# Nanobody mutations against a bacterial ACT domain-containing protein

Target, a bacterial ACT domain-containing protein: MLLTSSYNMYFYVFFKNNTTGMFSRILNQIERFGFKVKSIEDISAFADKDYVEIYIHVVEDIGIAKKVENKIKKIIDVIDCQFILKIK

Starting nanobody, numbered sequentially: QVQLQESGGGLVQAGGSLRVSCAASGRTDSIFLMAWFRQAPGKEREFLAAMNSDGDTHYGDSVRGRFTISRDYAKNSVDLQLDGLRPEDTAVYYCAALGLEEYGGTVFVKAYWGQGTQVTVSS

The predicted pose of the binder on its target:
């Protein structure tokens, strides 16, 4: 898509790492709604043992990023999720 | 760059209240999350509350219902109201922010930290 060639697109997710499979649950929501994951980074910017921050690079915005963001926010132990659009 | 400055800490009796504030300056347009943490001596840092750029708020389990995060537009600050304080709330309270940085065409998330403000709760 022409817009995707002009932007880098990411999901940021901040979550409490209490439950086995949190990473898989988050990724499942992103992929099941049609986003293709390019890369994933554990950024651990707050350096807290109980909380994890990941930054998931996706290939294109398929027009439903806000819906997926909201669904991820409703997962138990997810603190925040934001779709981020950055001009190349 | 982003600079964060906390204020409002101090000494308070158990059951009392304090308001701590975090003023952000510099390249604040790239910030997408502001958060409060605390650390007591000999303990691990603890998440308290966060506010994202949409104004959504989130709370750690131990402080839910007692602490309230809010934005003060007049002061350009993100504040944490500390109510029902107990001696175990004694800690250094830290403000943190996540912002987007760009280097060589790649976007990175960077954390910024304030220097902390001491809250001491006497029994």
């Amino acid at each position: 898509m022409l817009l995707t060639s002009s932007y880098n697109m990411y999901f940021y997710v901040f979550f409490k790492n209490n439950t086995t499979g949190m990473f898989s649950r988050i990724l499942n929501q992103i992929e099941r709604f049609g986003f293709k994951v390019k890369s994933i980074e554990d950024i651990s910017a707050f350096a807290d043992k109980d909380y994890v921050e990941i930054y998931i690079h996706v290939v294109e915005d398929i027009g439903i990023a806000k819906k997926v963001e909201n669904k991820i926010k409703k997962i138990i132990d997810v603190i925040d999720c934001q779709f981020i659009l950055k001009i190349k | 760059q982003v600079q964060l400055q906390e204020s409002g800490g101090g000494l308070v009796q158990a059951g009392g209240s304090l308001r701590v504030s975090c003023a952000a300056s510099g390249r604040t347009d790239s910030i997408f999350l502001m958060a409060w943490f605390r650390q007591a001596p000999g303990k691990e840092r603890e998440f308290l509350a966060a506010m994202n750029s949409d104004g959504d708020t989130h709370y750690g389990d131990s402080v839910r219902g007692r602490f309230t995060i809010s934005r003060d537009y007049a002061k350009n600050s993100v504040d944490l109201q500390l109510d029902g304080l107990r001696p175990e709330d004694t800690a250094v309270y830290y403000c943190a922010a996540l912002g987007l940085e760009e280097y060589g065409g790649t976007v990175f998330v960077k954390a910024y930290w304030g220097q902390g403000t001491q809250v001491t709760v006497s029994s």

All structures and binding outcomes here are computed predictions, not measurements.

## Step 1: L33N

Problem: How does L33N, in the binder's CDR1, compare with the starting design, our first incumbent?

Solution: It scores below the incumbent. L33 rests against target F46 and D80, whereas the mutant cannot be placed reliably. A polar amide probably suits the aromatic F46 poorly.

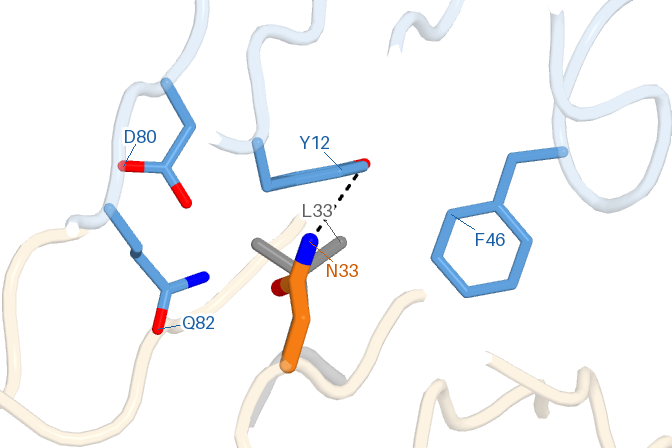
L33N near target Y12, F46, D80 and Q82, with the old side chain gray, the new orange and target residues blue. Dashes in these pictures mark polar contacts in a single prediction; the description keeps to bonds found in a majority of the models.

## Step 2: V107T

Problem: What does V107T do in CDR3?

Solution: The mutant ties with the incumbent, which stays. V107 lies against target Y10 and K86, while the more polar threonine only grazes Y55 and K86. A new salt bridge from binder E102 to target K86 may compensate.

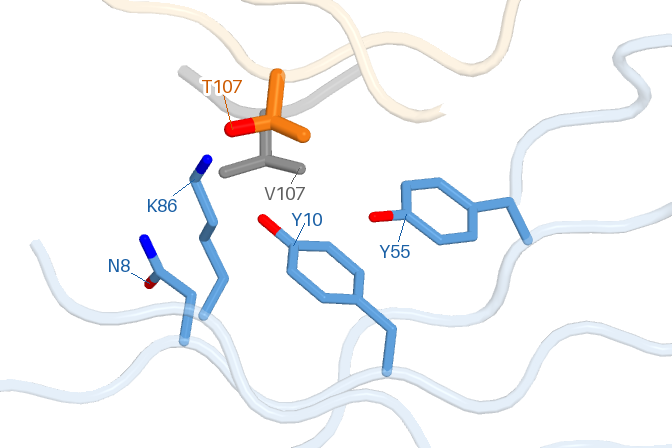
V107T with target N8, Y10, Y55 and K86.

## Step 3: S53L

Problem: How does S53L fare in CDR2?

Solution: It scores level with the incumbent and is dropped. Leucine cannot make serine's hydrogen bond to target Q82 and merely brushes that residue, suggesting the bond is dispensable here.

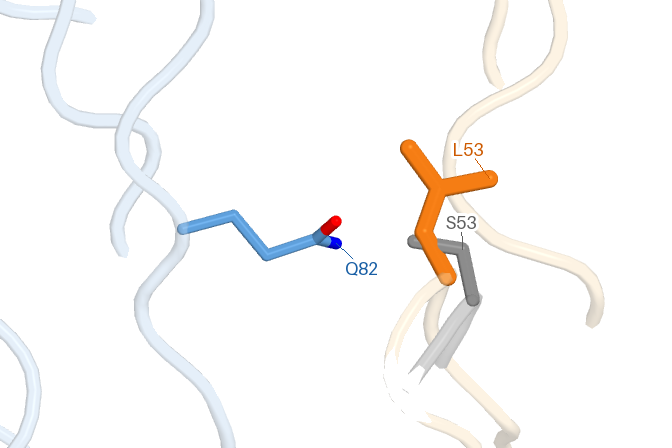
S53L beside target Q82.

## Step 4: L33D

Problem: What follows from L33D in CDR1?

Solution: The mutant is a poorer predicted binder, and its placement is uncertain. Like asparagine, aspartate removes the hydrophobic surface facing target F46. Its charge may also repel target D80.

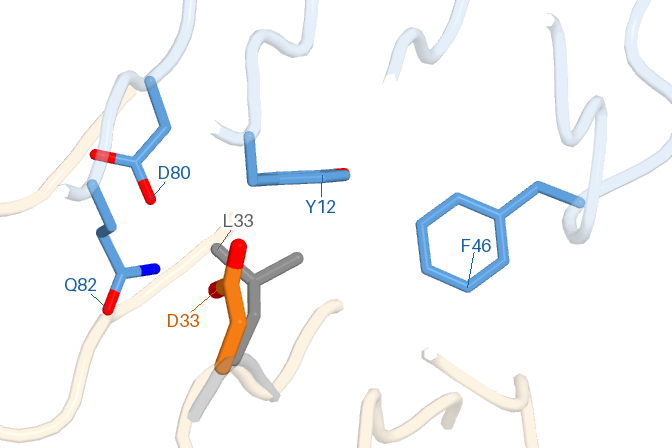
L33D overlaid on the earlier pose, with target Y12, F46, D80 and Q82.

## Step 5: N52Y

Problem: How does CDR2 respond to N52Y?

Solution: The design scores below the incumbent. N52 hydrogen-bonds to target D80 and nestles against D80 and Q82. Tyrosine yields no dependable pose, perhaps because its ring crowds this polar site.

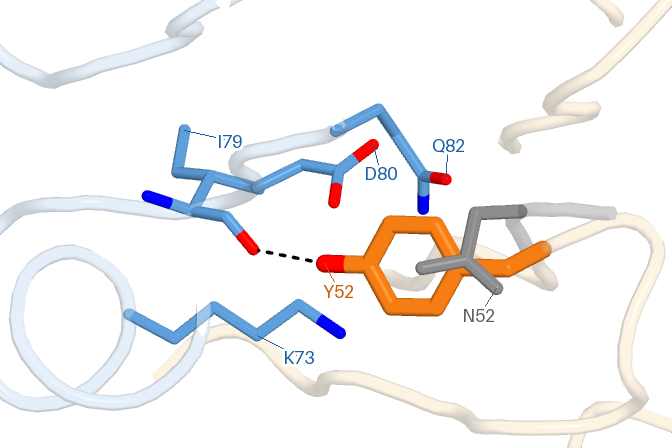
N52Y among target K73, I79, D80 and Q82.

## Step 6: H58F

Problem: Where does H58F, in CDR2, rank?

Solution: It matches the incumbent without replacing it. Phenylalanine gives up histidine's hydrogen bond to the backbone of target I79 but still lies against I79 and D80. The ring may matter more than the bond.

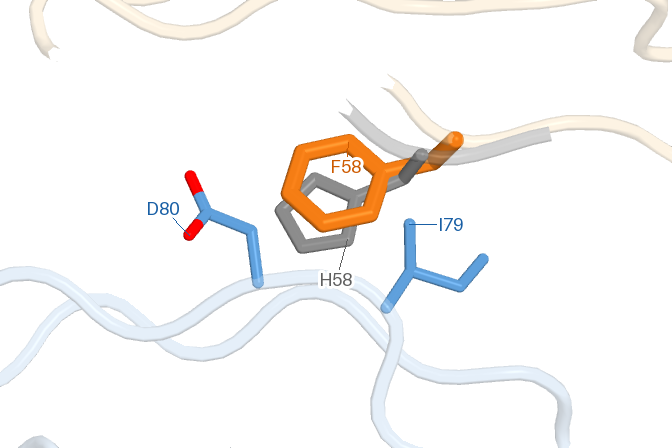
H58F with target I79 and D80.

## Step 7: S53N

Problem: What is the effect of S53N in CDR2?

Solution: Predicted binding hardly moves, so S53 stays. Asparagine loses the bond to target Q82 and finds no lasting partner. As with leucine, the loss appears cheap.

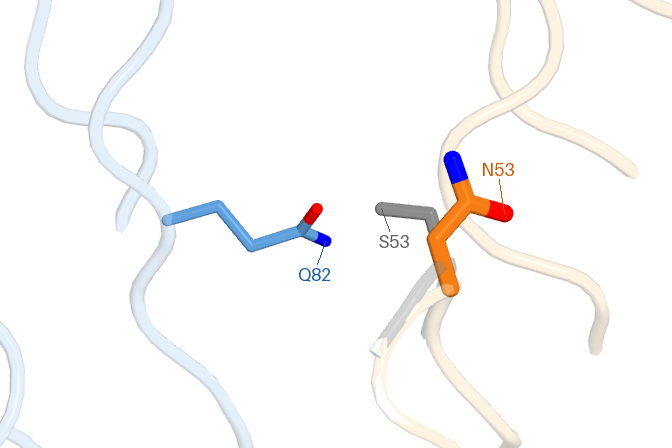
S53N beside target Q82.

## Step 8: L100M

Problem: How does L100M perform in CDR3?

Solution: It draws even and is not kept. Leucine contacts target Y55, while flexible methionine reaches I84 and K86, apparently trading one patch for a comparable one.

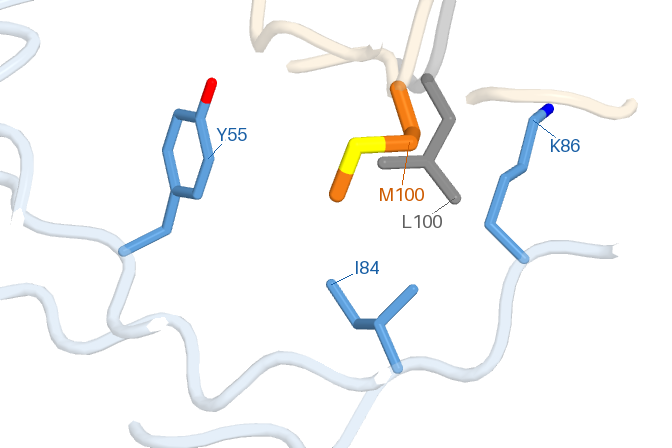
L100M with target Y55, I84 and K86.

## Step 9: D56E

Problem: What comes of D56E in CDR2?

Solution: The ranking is essentially unchanged, and D56 remains. Either acid forms a salt bridge with target K73. The longer glutamate also approaches the like-charged target D80, with no evident net penalty.

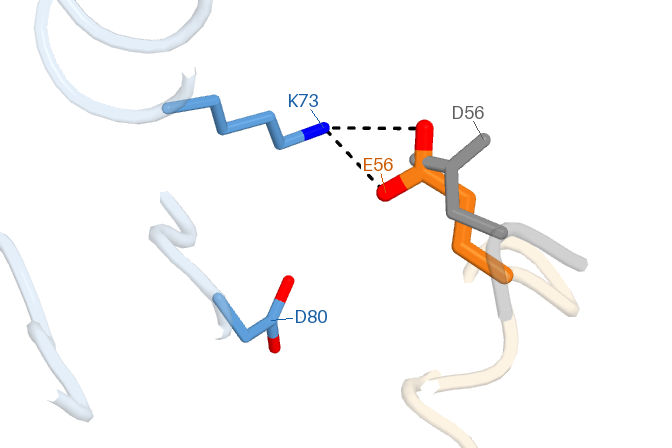
D56E with target K73 and D80.

## Step 10: D54L

Problem: How does D54L, in CDR2, compare?

Solution: It is a poorer predicted binder, with no trustworthy docking position. D54 forms a salt bridge with target K66 while sitting near the acidic E69. Losing the bridge, or putting a hydrophobic group among charges, plausibly outweighs any relief from repulsion.

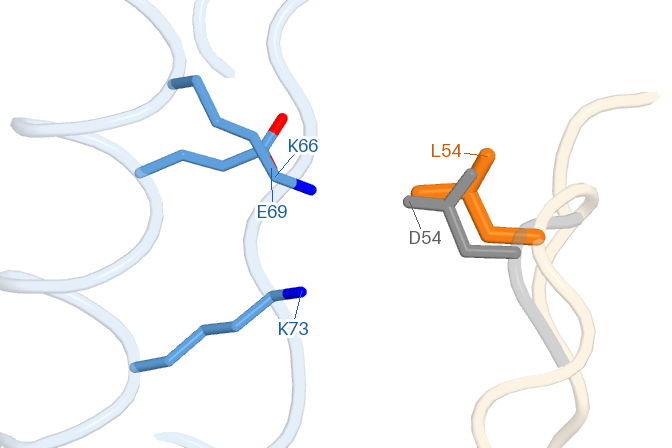
D54L with target K66, E69 and K73.

## Step 11: T106S

Problem: What happens with T106S in CDR3?

Solution: It scores far above the incumbent and takes its place. T106 has no stable contact, but serine lies against target K86 and hydrogen-bonds to the backbone of I87.

The pose shifts: binder V107 meets target I84, binder F108 meets target K86, and binder D54 pairs with target K73. Binder F32 loses its contact with target I84 and its backbone bond to Q82. Removing threonine's methyl group may let CDR3 settle along the target's terminal strand.

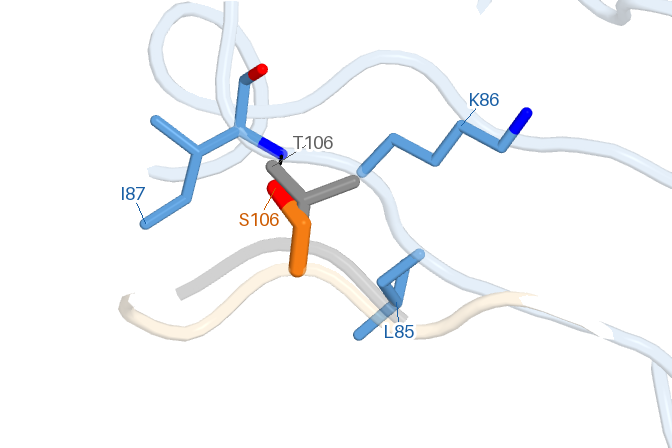
T106S with target L85, K86 and I87, the old binder overlaid on the new pose.

## Step 12: V107T

Problem: How does V107T fare with S106 present?

Solution: It falls far below the incumbent. V107 now sits on target I84 and makes a backbone-to-backbone hydrogen bond with L85. Threonine contacts K86 instead, the pose shifts, and binder S106 and F108 lose their respective links to target I87 and K86.

The mutation is neutral in step 2, so its cost probably depends on the newer pose, where valine has a hydrophobic partner in I84.

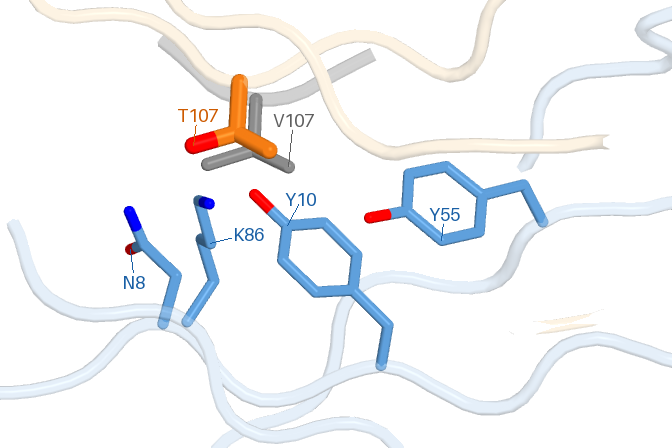
V107T with target N8, Y10, Y55 and K86, the old binder overlaid on the new pose.

## Step 13: A111S

Problem: What does A111S do in CDR3?

Solution: It gives a better predicted binder, the new incumbent. Alanine presses against target A45 and F46, which serine only skims, so local contacts do not explain the gain.

Elsewhere, binder S53 gains hydrogen bonds to target K73 and D80, while binder L33 leaves target F46 and binder H58 loses its bond to target I79. The benefit may be indirect.

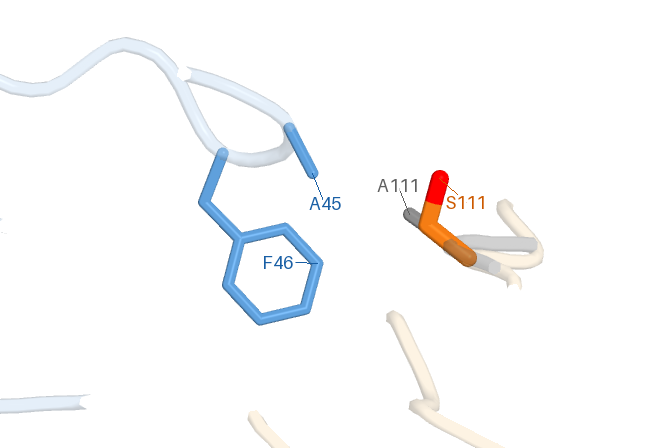
A111S with target A45 and F46.

## Step 14: G105R

Problem: Where does G105R, in CDR3, rank?

Solution: It scores far below the incumbent. Glycine lightly touches target Y7, L85 and I87. Arginine leans on I87, but binder S53 loses its bonds to target K73 and D80. The loop may need glycine's small size or backbone freedom.

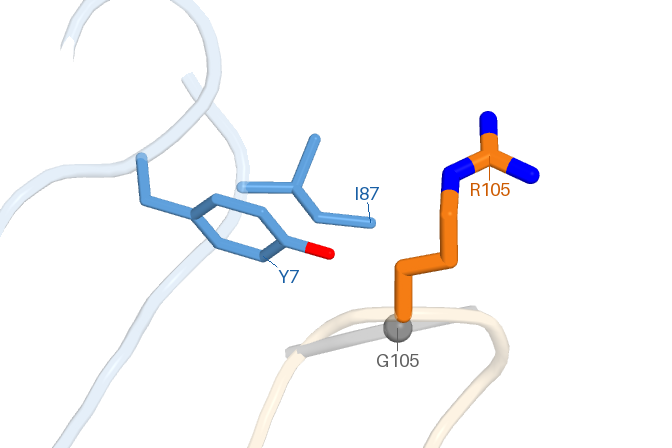
G105R with target Y7 and I87.

## Step 15: L98K

Problem: What results from L98K in CDR3?

Solution: The mutant scores above the incumbent and is carried forward. Leucine contacts target Y12 and F46. Lysine gives up Y12, keeps F46 and adds a salt bridge to E53. It likely suits this mixed site by offering both a hydrocarbon stem and a charged tip.

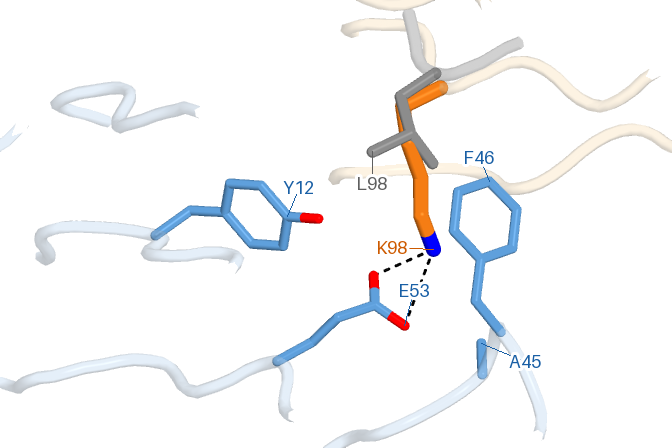
L98K with target Y12, A45, F46 and E53.

## Step 16: V109I

Problem: How does V109I perform in CDR3?

Solution: It ties, leaving the incumbent in place. Valine lies against target Y12 and Y55, and its backbone hydrogen-bonds to Y55. The larger isoleucine keeps Y12 and exchanges Y55 for I84, seemingly an even trade.

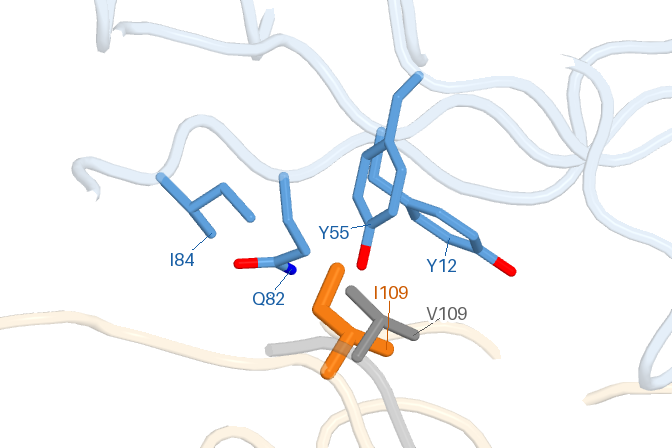
V109I with target Y12, Y55, Q82 and I84.

## Step 17: L100R

Problem: What does L100R change in CDR3?

Solution: Predicted binding stays about the same, so L100 remains. Leucine now just brushes target Q82 and I84, whereas arginine hydrogen-bonds to Q82 and the backbone of F83. Such bonds may do little more than replace bonds to water.

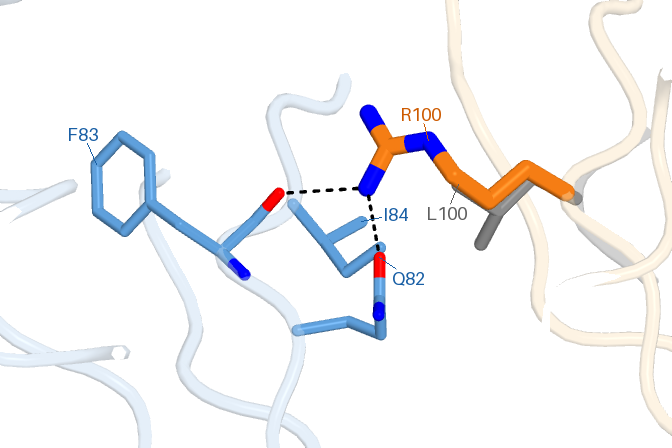
L100R with target Q82, F83 and I84.

## The overall best design

T106S+A111S+L98K is a far better predicted binder than the start, with a confidently modelled interface.

Final sequence: QVQLQESGGGLVQAGGSLRVSCAASGRTDSIFLMAWFRQAPGKEREFLAAMNSDGDTHYGDSVRGRFTISRDYAKNSVDLQLDGLRPEDTAVYYCAAKGLEEYGGSVFVKSYWGQGTQVTVSS

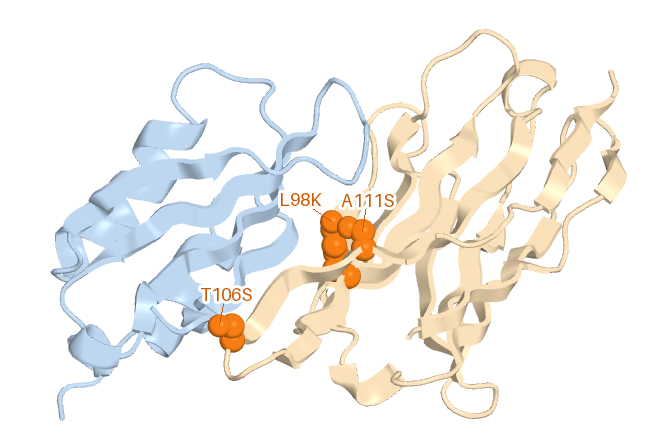
The final complex, with the target pale blue, the binder pale orange and side chains that differ from the start as orange spheres.

## What this target wants

Along target I84 to I87, the predictions favor a closely fitting CDR3: glycine at 105, a small hydroxyl side chain at 106, hydrophobic valine at 107 and F108 against target K86. Valine or isoleucine serves at binder position 109, beside target Y12.

Around target F46, they favor nonpolar surface from binder F37, A96 and W113, with lysine at 98 also reaching target E53. Serine is preferred to alanine at 111. Binder F47 covers target F14, Y51 and I79, and binder L33 ends up against target F14.

Near target K73, D80 and Q82, they favor compact polar residues in CDR2: N52, S53 and an acidic D54. Binder positions 53, 56, 58 and 100 tolerate the substitutions tried, though the first three are varied only before the pose shifts.

The predictions disfavor asparagine or aspartate at 33, tyrosine at 52, leucine at 54, arginine at 105 and, once S106 is present, threonine at 107.